The target is a lipocalin-like domain-containing protein from Chitinophaga, possibly a single domain of it.

Target sequence: MKITKLLAGALCLALFATACKKEDQGTLGPIAGQWKATYQVTTATFQGQIIRDTTNILVEGDYVAFRESDTVYVVDHGQAAEVNFYRINGRSIVISPNPSCTGAGSDDFRIDYIHAGEMSFSEPQIIVVHGVTTRATVATIFKK

Starting nanobody, numbered sequentially along the chain: EVQLVESGGGLVQAGGSLRLSCVASGITVSDAILAWYRQPPGNERDWVATIHGGATSYADSVKGRFTVSRDNAKNTLYLQMNSLEPEDTATYYCWDVKRNIWGQGTLVTVSS

Structure prediction before any mutation:
């Protein structure tokens, strides 16, 4: 019900997005600033078809603030700000509460793009489509 | 010259509490990114907690038991350790993250 209904709408939107298919090879813009996570796009291939689902994840008051000195401040579900550290290497970003950006609690993402007002980080995930375990990519869209 | 000096370590029974201090000179604690690390005997240094401004972060193993704080008037960083376990036995260090300056460490031993 939920995924099938959204996928019908998402397939129409995916045709516009996937028609370009050409990835942006340009230079990443500056990451500094305060960003809100707004929605996630889950993309998978199931039985030869591209499935795309969009989920609104915006929570008023939640944000990530990237600052100088390789720090990022995270407010999640109204909790007090947590200090984290980040390291960018090419199109990869590691975010960790550990200043060395290693060990338990570290998260790795692919940087799809960073533009002045919008950026996208993605990671692989496993989802279930009609009872079948399927590999997917989940992209989180951040806006200023 | 920047210096960090830890104190307050000692022997404590499991379930007990201890407060460590890290006195800074040559820097202003309120402006710094400061962290506590610990090195268990025969093991590598492990991250414990970080503070910068009003924001803090903790390793999962110490969340809910340890609290990092600072006293700006005394230019001192604190680590309040409650509900101590034998696994908390280590030499504890404070670290200025940006300047890469470590204190000498203070030994905490938690007995069963």
């Amino acid at each position: 019900m939920k995924i099938t209904k959204l996928l019908a709408g998402a397939l129409c939107l995916a045709l516009f997005a996937t028609a370009c298919k050409k990835e942006d090879q340009g230079t990443l813009g500056p990451i500094a600033g305060q960003w809100k996570a707004t929605y996630q796009v889950t993309t998978a291939t199931f039985q030869g078809q591209i499935i795309r689902d969009t989920t609104n994840i915006l929570v008023e008051g939640d944000y990530v603030a990237f600052r100088e000195s390789d720090t990022v401040y995270v407010v999640d579900h109204g909790q007090a700000a947590e200090v984290n550290f980040y390291r960018i290497n090419g199109r990869s970003i590691v975010i960790s509460p550990n200043p060395s950006c290693t060990g338990a609690g570290s998260d790795d993402f692919r940087i799809d793009y960073i533009h002045a007002g919008e950026m996208s980080f993605s990671e692989p995930q496993i989802i279930v489509v009609h009872g079948v375990t399927t590999r997917a990519t989940v992209a989180t869209i951040f806006k200023k | 010259e920047v210096q960090l000096v830890e104190s307050g370590g000692g022997l404590v029974q499991a379930g007990g509490s201890l407060r460590l201090s890290c006195v800074a000179s040559g820097i202003t604690v309120s402006d710094a990114i400061l962290a506590w690390y610990r090195q268990p005997p025969g093991n590598e240094r492990d991250w414990v907690a970080t503070i910068h401004g009003g924001a803090t972060s903790y390793a999962d193993s110490v969340k809910g038991r340890f609290t990092v704080s600072r006293d700006n008037a005394k230019n001192t960083l604190y680590l309040q350790m409650n509900s101590l376990e034998p696994e908390d036995t280590a030499t504890y260090y404070c670290w200025d993250v940006k300047r890469n300056i470590w204190g000498q460490g203070t030994l905490v031993t938690v007995s069963s």

All structures and effects on binding described here are computed, and none has been measured in the laboratory.

Trial 1 makes the mutation Thr50→Ile in the binder's CDR2. The parent sequence, meaning the best design so far, is the starting nanobody, which has no reliable docked position and hence no assignable contacts for Thr50. The predicted effect is negative. Trading a hydroxyl for more hydrocarbon leaves the binder's placement unresolved, so no contact explains the decline.

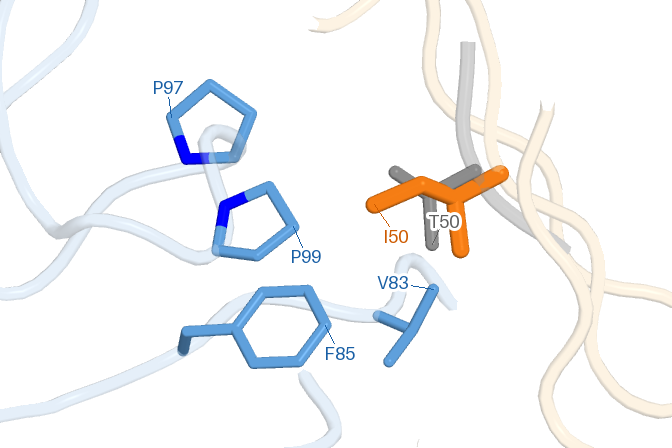
Thr50→Ile near target Val83, Phe85, Pro97 and Pro99, with the old side chain in gray, the new one in orange and target residues in blue. Dashes in these pictures mark polar contacts in a single prediction; the text goes by what most predictions agree on, which may be fewer bonds.

Trial 2 tests Ala55→Gly, also in CDR2, where the alanine has no established partner. This mutation has a negative predicted effect. Glycine removes a methyl group and may loosen the loop, but the complex remains too uncertain to show a cause.

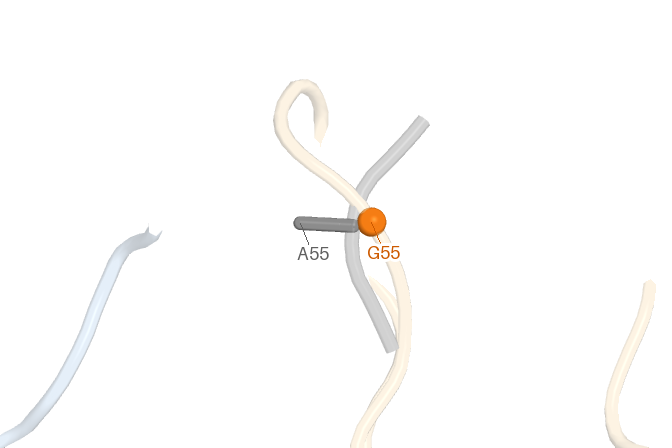
Ala55→Gly, with the old binder laid onto the new pose and no target residue close enough to draw.

In trial 3, Ser57→Glu replaces a small polar CDR2 residue, likewise without known contacts, with a longer acidic one. The effect is predicted to be negative. No dependable binding mode emerges, and Ser57 is retained.

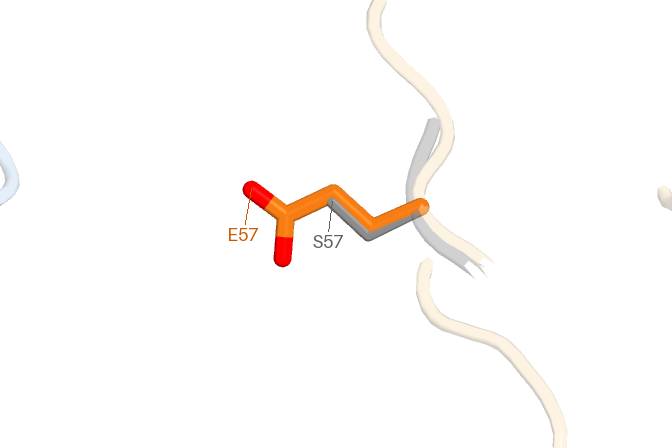
Ser57→Glu, with the old binder superposed on the new pose and no target residue within drawing range.

Trial 4 combines Ser57→Val + Val97→Pro, in CDR2 and CDR3 respectively. Neither original residue has a defined contact. For the pair, the predicted effect is negative. The binder still lacks a settled position, and the contributions of the two mutations cannot be separated.

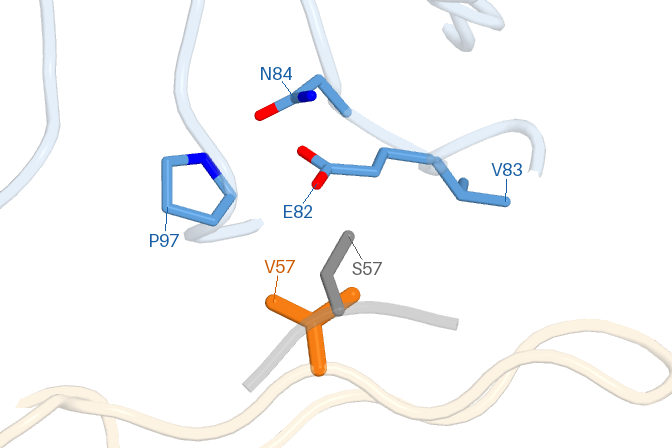
Ser57→Val beside target Glu82, Val83, Asn84 and Pro97.

Trial 5 introduces Val97→Tyr alone, replacing the same unplaced CDR3 valine with an aromatic residue. The predicted effect is large and positive, and the variant becomes the parent sequence. The binder now docks in a defined way, with Tyr97 hydrogen bonding to target Asp70 and resting against target Phe85 and Pro99. CDR2 lies along the target strands that carry Tyr73 and Val83. Tyrosine probably anchors the complex because its ring covers a nonpolar patch while its hydroxyl reaches the adjacent carboxylate, a combination unavailable to valine.

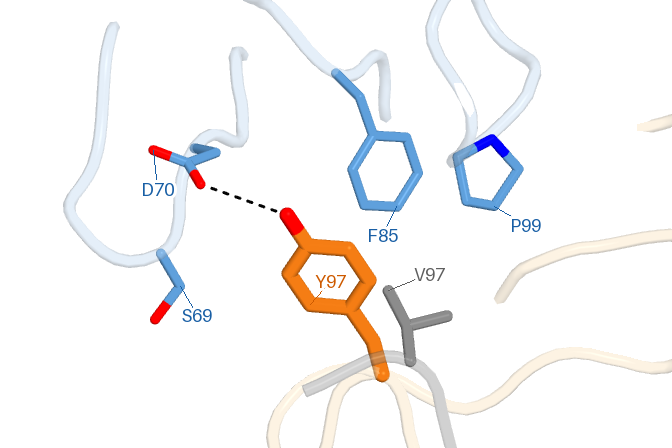
Val97→Tyr among target Ser69, Asp70, Phe85 and Pro99.

Trial 6 examines His52→Phe in CDR2. The histidine lies against target Tyr73 and hydrogen bonds to it through both side chain and backbone. A strongly negative effect is predicted. Phe52 touches target Thr71, Tyr73 and Val83 but forms no hydrogen bond, and binder Tyr97 also loses its bond to target Asp70. The added nonpolar contact apparently cannot replace the polar pairing that the imidazole provides.

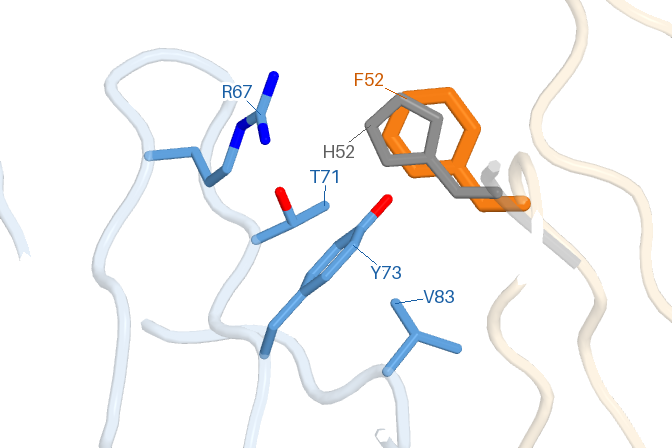
His52→Phe with target Arg67, Thr71, Tyr73 and Val83.

The mutation in trial 7 is Ser57→His. In the current parent sequence, Ser57 sits against target Val83 and hydrogen bonds to its backbone. The predicted effect is strongly negative. The binder no longer has a reliable placement, possibly because a rigid ring cannot reproduce the serine's bond without displacing CDR2.

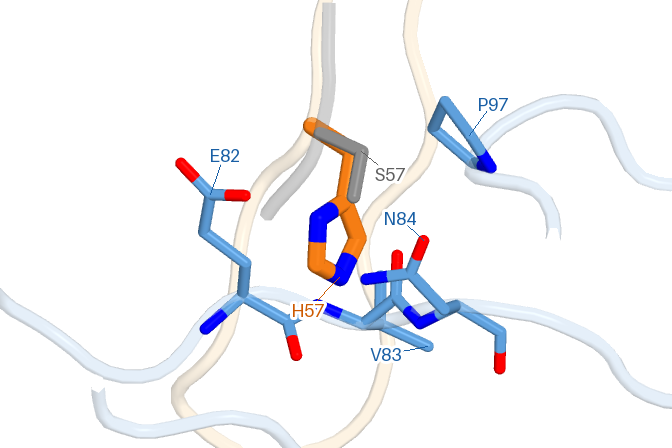
Ser57→His near target Glu82, Val83, Asn84 and Pro97, with the variant laid onto the earlier design's pose.

Trial 8, Tyr97→Phe, removes only the hydroxyl from the CDR3 residue that bonds to target Asp70 and contacts target Phe85 and Pro99. This has a large negative predicted effect. The ring keeps its nonpolar partners, but the bond to Asp70 is gone. CDR2 changes too: binder Ser57 gains contact with target Pro97, while His52 and Thr56 lose their backbone bonds to target Tyr73 and Val83, and Ala55 leaves target Ala81. The hydroxyl thus appears to help hold the whole binder in register.

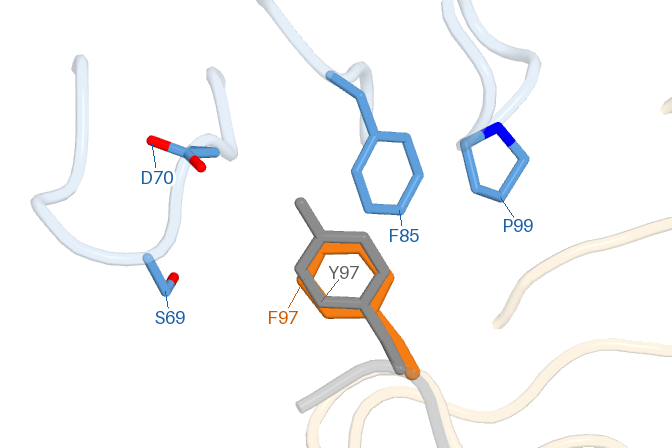
Tyr97→Phe with target Ser69, Asp70, Phe85 and Pro99.

Trial 9 tests Ser57→Arg, putting a long cationic side chain in place of the serine bonded to the backbone of target Val83. The predicted effect is negative by a wide margin. The docking becomes uncertain even though acidic target Glu82 is nearby, which suggests that a complementary charge is not sufficient here.

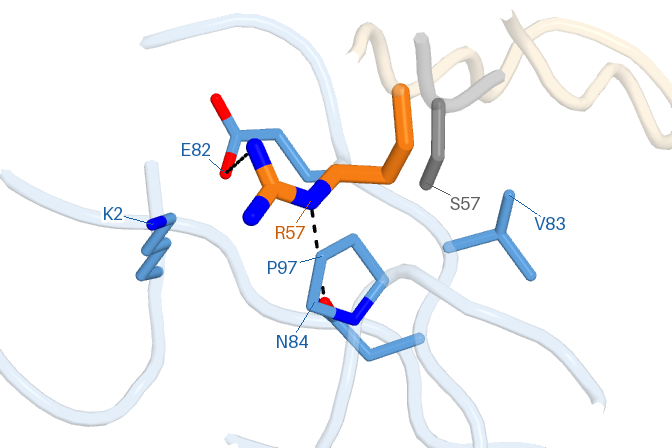
Ser57→Arg near target Lys2, Glu82, Val83, Asn84 and Pro97.

In trial 10, Tyr97→Gln substitutes a flexible amide for the phenol that spans target Asp70, Phe85 and Pro99. The mutation is predicted to have a strongly negative effect. Gln97 still touches Phe85, but it bonds to the backbone of target Ser69 instead of Asp70 and misses Pro99. Binder His52 loses its backbone bond to target Tyr73, and Ala55 loses contact with target Ala81. Together with the phenylalanine variant, this suggests that the site needs both the ring and a precisely placed donor.

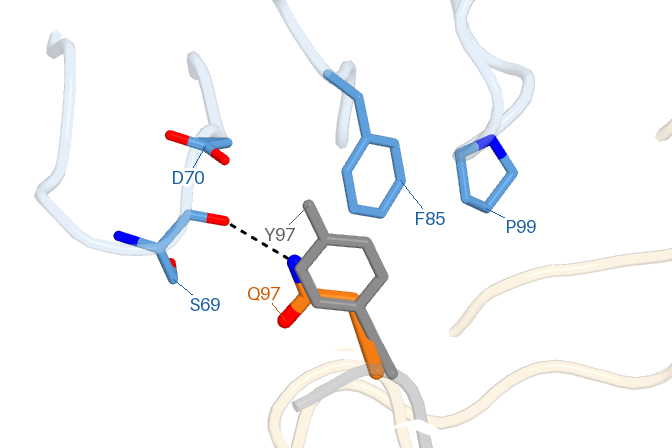
Tyr97→Gln beside target Ser69, Asp70, Phe85 and Pro99.

Trial 11 pairs Thr56→Gly + Tyr97→Asp. Thr56 in CDR2 makes a backbone-to-backbone hydrogen bond with target Val83, and Tyr97 engages target Asp70, Phe85 and Pro99. Their joint predicted effect is large and negative, and the binder loses its defined position. Aspartate lacks the ring and may repel Asp70, while glycine may loosen the backbone pairing. The trial does not distinguish these explanations.

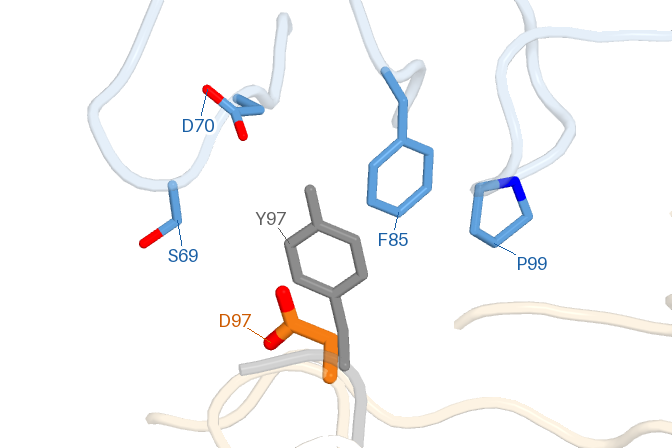
Tyr97→Asp near target Ser69, Asp70, Phe85 and Pro99, with the variant superposed on the earlier design's pose.

Trial 12 makes Ser57→Asp, exchanging the hydroxyl that bonds to the backbone of target Val83 for a carboxylate. The prediction is a strongly negative effect. No trustworthy complex remains to inspect. Aspartate cannot donate a side-chain hydrogen bond and may be repelled by target Glu82, although repulsion would not account for the histidine and arginine results.

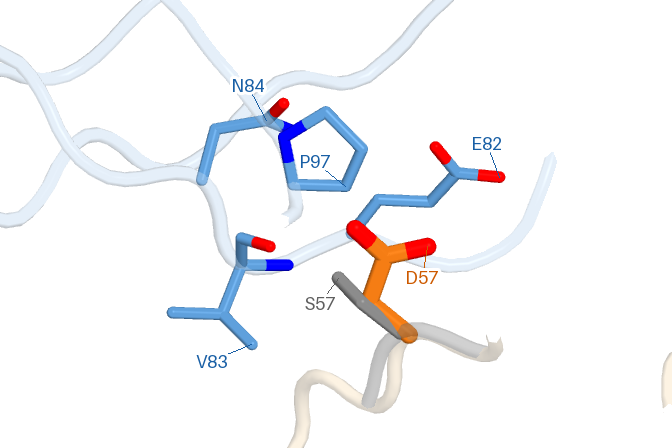
Ser57→Asp near target Glu82, Val83, Asn84 and Pro97, with the variant placed on the earlier design's pose.

Trial 13 moves to Lys98→Arg in CDR3, where the lysine makes no persistent contact with the target. The predicted effect is positive, and this variant becomes the parent sequence. Arg98 forms salt bridges with target Glu68 and Asp70. Binder Tyr97 now also presses against Asp70, while His52 gives up its backbone bond to target Tyr73. Since the charge is unchanged, the gain probably comes from the reach and broad hydrogen-bonding face of the guanidinium group, which can span neighboring carboxylates.

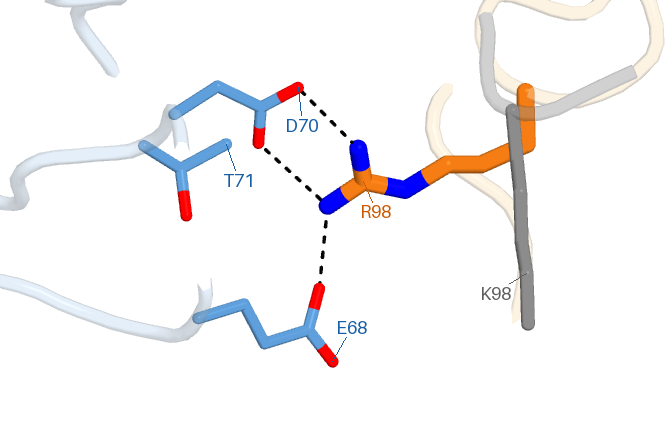
Lys98→Arg with target Glu68, Asp70 and Thr71.

Trial 14 tests His52→Met, at a residue that still contacts target Tyr73 and hydrogen bonds to it through the side chain. Here the predicted effect is negative. Like phenylalanine, methionine lies against target Thr71, Tyr73 and Val83 without a hydrogen bond. That a rigid and a flexible nonpolar residue both fall short supports a role for histidine's polar ring.

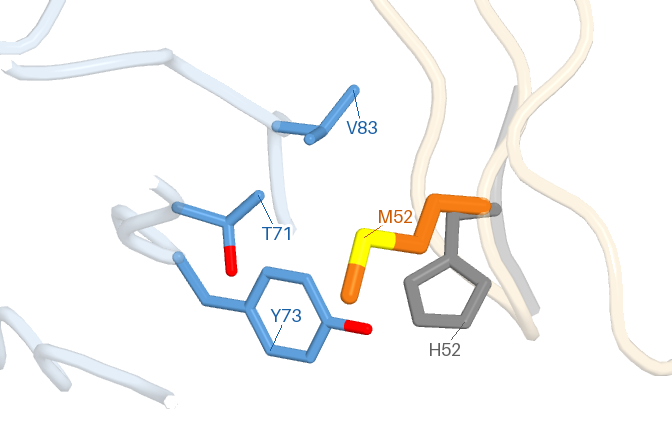
His52→Met beside target Thr71, Tyr73 and Val83.

In trial 15, Ser57→Thr adds a methyl group to the residue that touches target Val83 and bonds to its backbone. A negative effect is predicted. Thr57 preserves both interactions and also reaches target Pro97, but neighboring binder Thr56 loses its backbone pairing with Val83. Branching close to the main chain may shift CDR2 enough to outweigh the added contact.

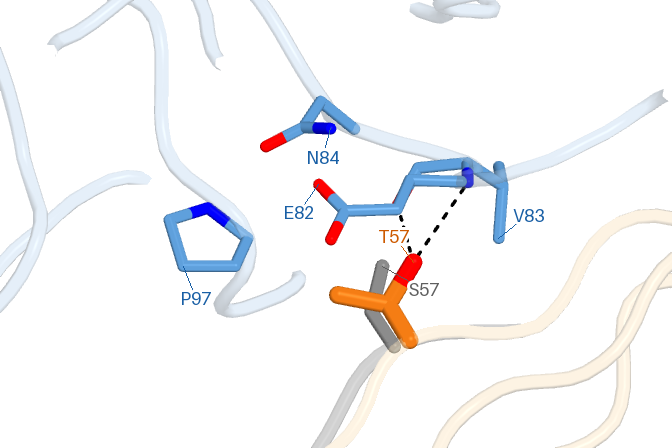
Ser57→Thr with target Glu82, Val83, Asn84 and Pro97.

Trial 16 combines Gly54→Ser + Tyr97→Phe. Gly54 in CDR2 only grazes target Ala81, whereas Tyr97 bonds to target Asp70 and lies against it, Phe85 and Pro99. The combination has a large negative predicted effect. Ser54 gains a hydrogen bond to target Gln79, Phe97 retains only the Phe85 and Pro99 contacts, and binder Ala55 loses contact with target Glu82. Tyr97→Phe was strongly unfavorable alone in trial 8 and is the likely main cause, leaving the value of Ser54 unknown.

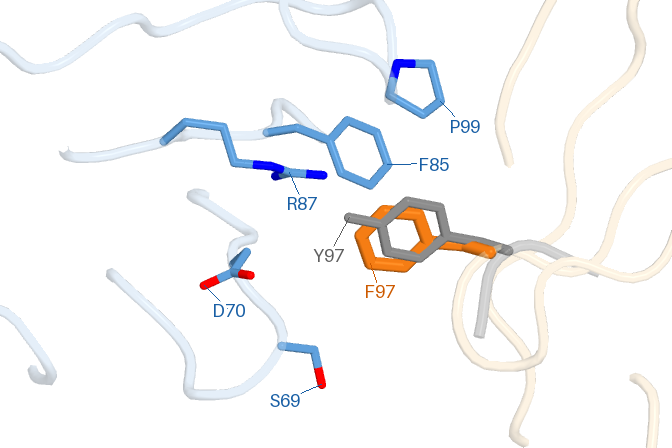
Tyr97→Phe among target Ser69, Asp70, Phe85, Arg87 and Pro99.

Trial 17, Arg98→Ser, shortens and neutralizes the residue that forms salt bridges with target Glu68 and Asp70. Its predicted effect is negative. Ser98 has no lasting target contact, although binder His52 recovers its backbone bond to target Tyr73. That bond is present with lysine or serine at position 98, yet arginine outperforms both, so the salt bridges appear to be worth more.

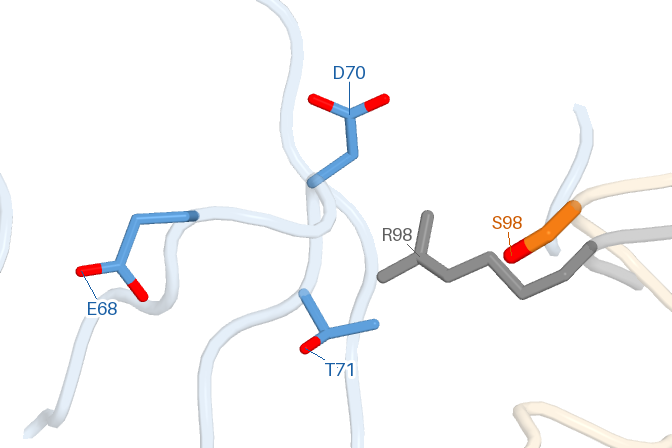
Arg98→Ser near target Glu68, Asp70 and Thr71.

Trial 18 introduces Gly54→Asp + Ser57→Gln in CDR2. Gly54 has only marginal contact with target Ala81, and Ser57 touches target Val83 and bonds to its backbone. The predicted effect is positive, and both mutations are carried forward. Asp54 remains peripheral, just brushing Ala81. Gln57 exchanges the serine's bond for hydrogen bonds to target Glu82 and Asn84 and lies along target Glu82, Val83 and Pro97, while binder Ala55 loses contact with Glu82. A flexible, neutral amide that both donates and accepts hydrogen bonds may suit this polar surface better than the rigid, branched or charged alternatives. The contacts point toward Gln57, but neither mutation is tested alone, so the gain belongs to the pair.

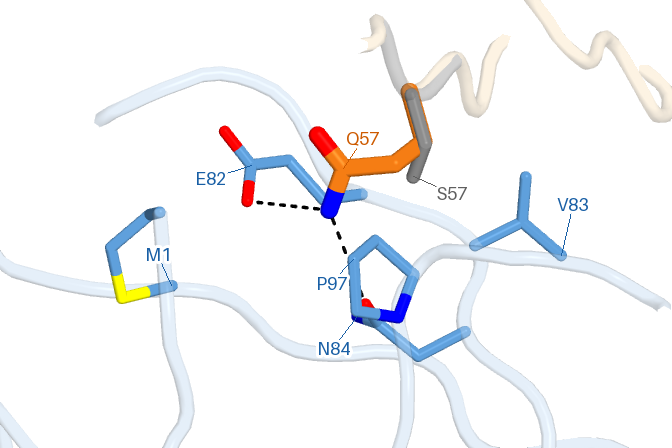
Ser57→Gln with target Met1, Glu82, Val83, Asn84 and Pro97.

The best design overall carries Gly54→Asp + Ser57→Gln + Val97→Tyr + Lys98→Arg. It is predicted to be far better than the starting nanobody and has a confidently modelled interface.

Final sequence: EVQLVESGGGLVQAGGSLRLSCVASGITVSDAILAWYRQPPGNERDWVATIHGDATQYADSVKGRFTVSRDNAKNTLYLQMNSLEPEDTATYYCWDYRRNIWGQGTLVTVSS

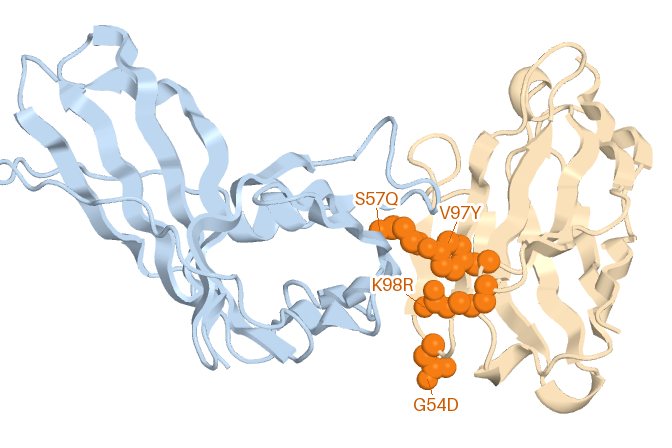
The whole final complex, with the target in pale blue, the binder in pale orange and the side chains that differ from the start as orange spheres.

Against this target, the predictions favor a binder that covers the nonpolar surface around target Val83, Phe85 and Pro99 and makes well-placed polar bonds at its edges. In CDR3, position 97 is best served by tyrosine, with its ring on target Phe85 and Pro99 and its hydroxyl at target Asp70. Position 98 favors arginine, which bridges target Glu68 and Asp70 where lysine and serine do not.

In CDR2, the predictions favor histidine at position 52 to bond with target Tyr73, and an undisturbed Thr56 backbone to pair with target Ala81 and Val83. Position 57 favors a neutral, unbranched polar residue: serine or, in combination with Asp54, glutamine reaching target Glu82 and Asn84. Binder Ala55 and Thr50 add close packing around target Val83. Binder Ile33 on target Phe85, Trp95 on target Pro99 and framework Trp47 on the target's Pro97–Pro99 loop complete the interface, although these three are not varied.

The predictions argue against removing either the ring or the hydroxyl at binder position 97, placing a nonpolar residue at 52, or using histidine, threonine or a charged residue at 57. Extra nonpolar contact is not favored when it costs the hydrogen bonds that appear to align the binder.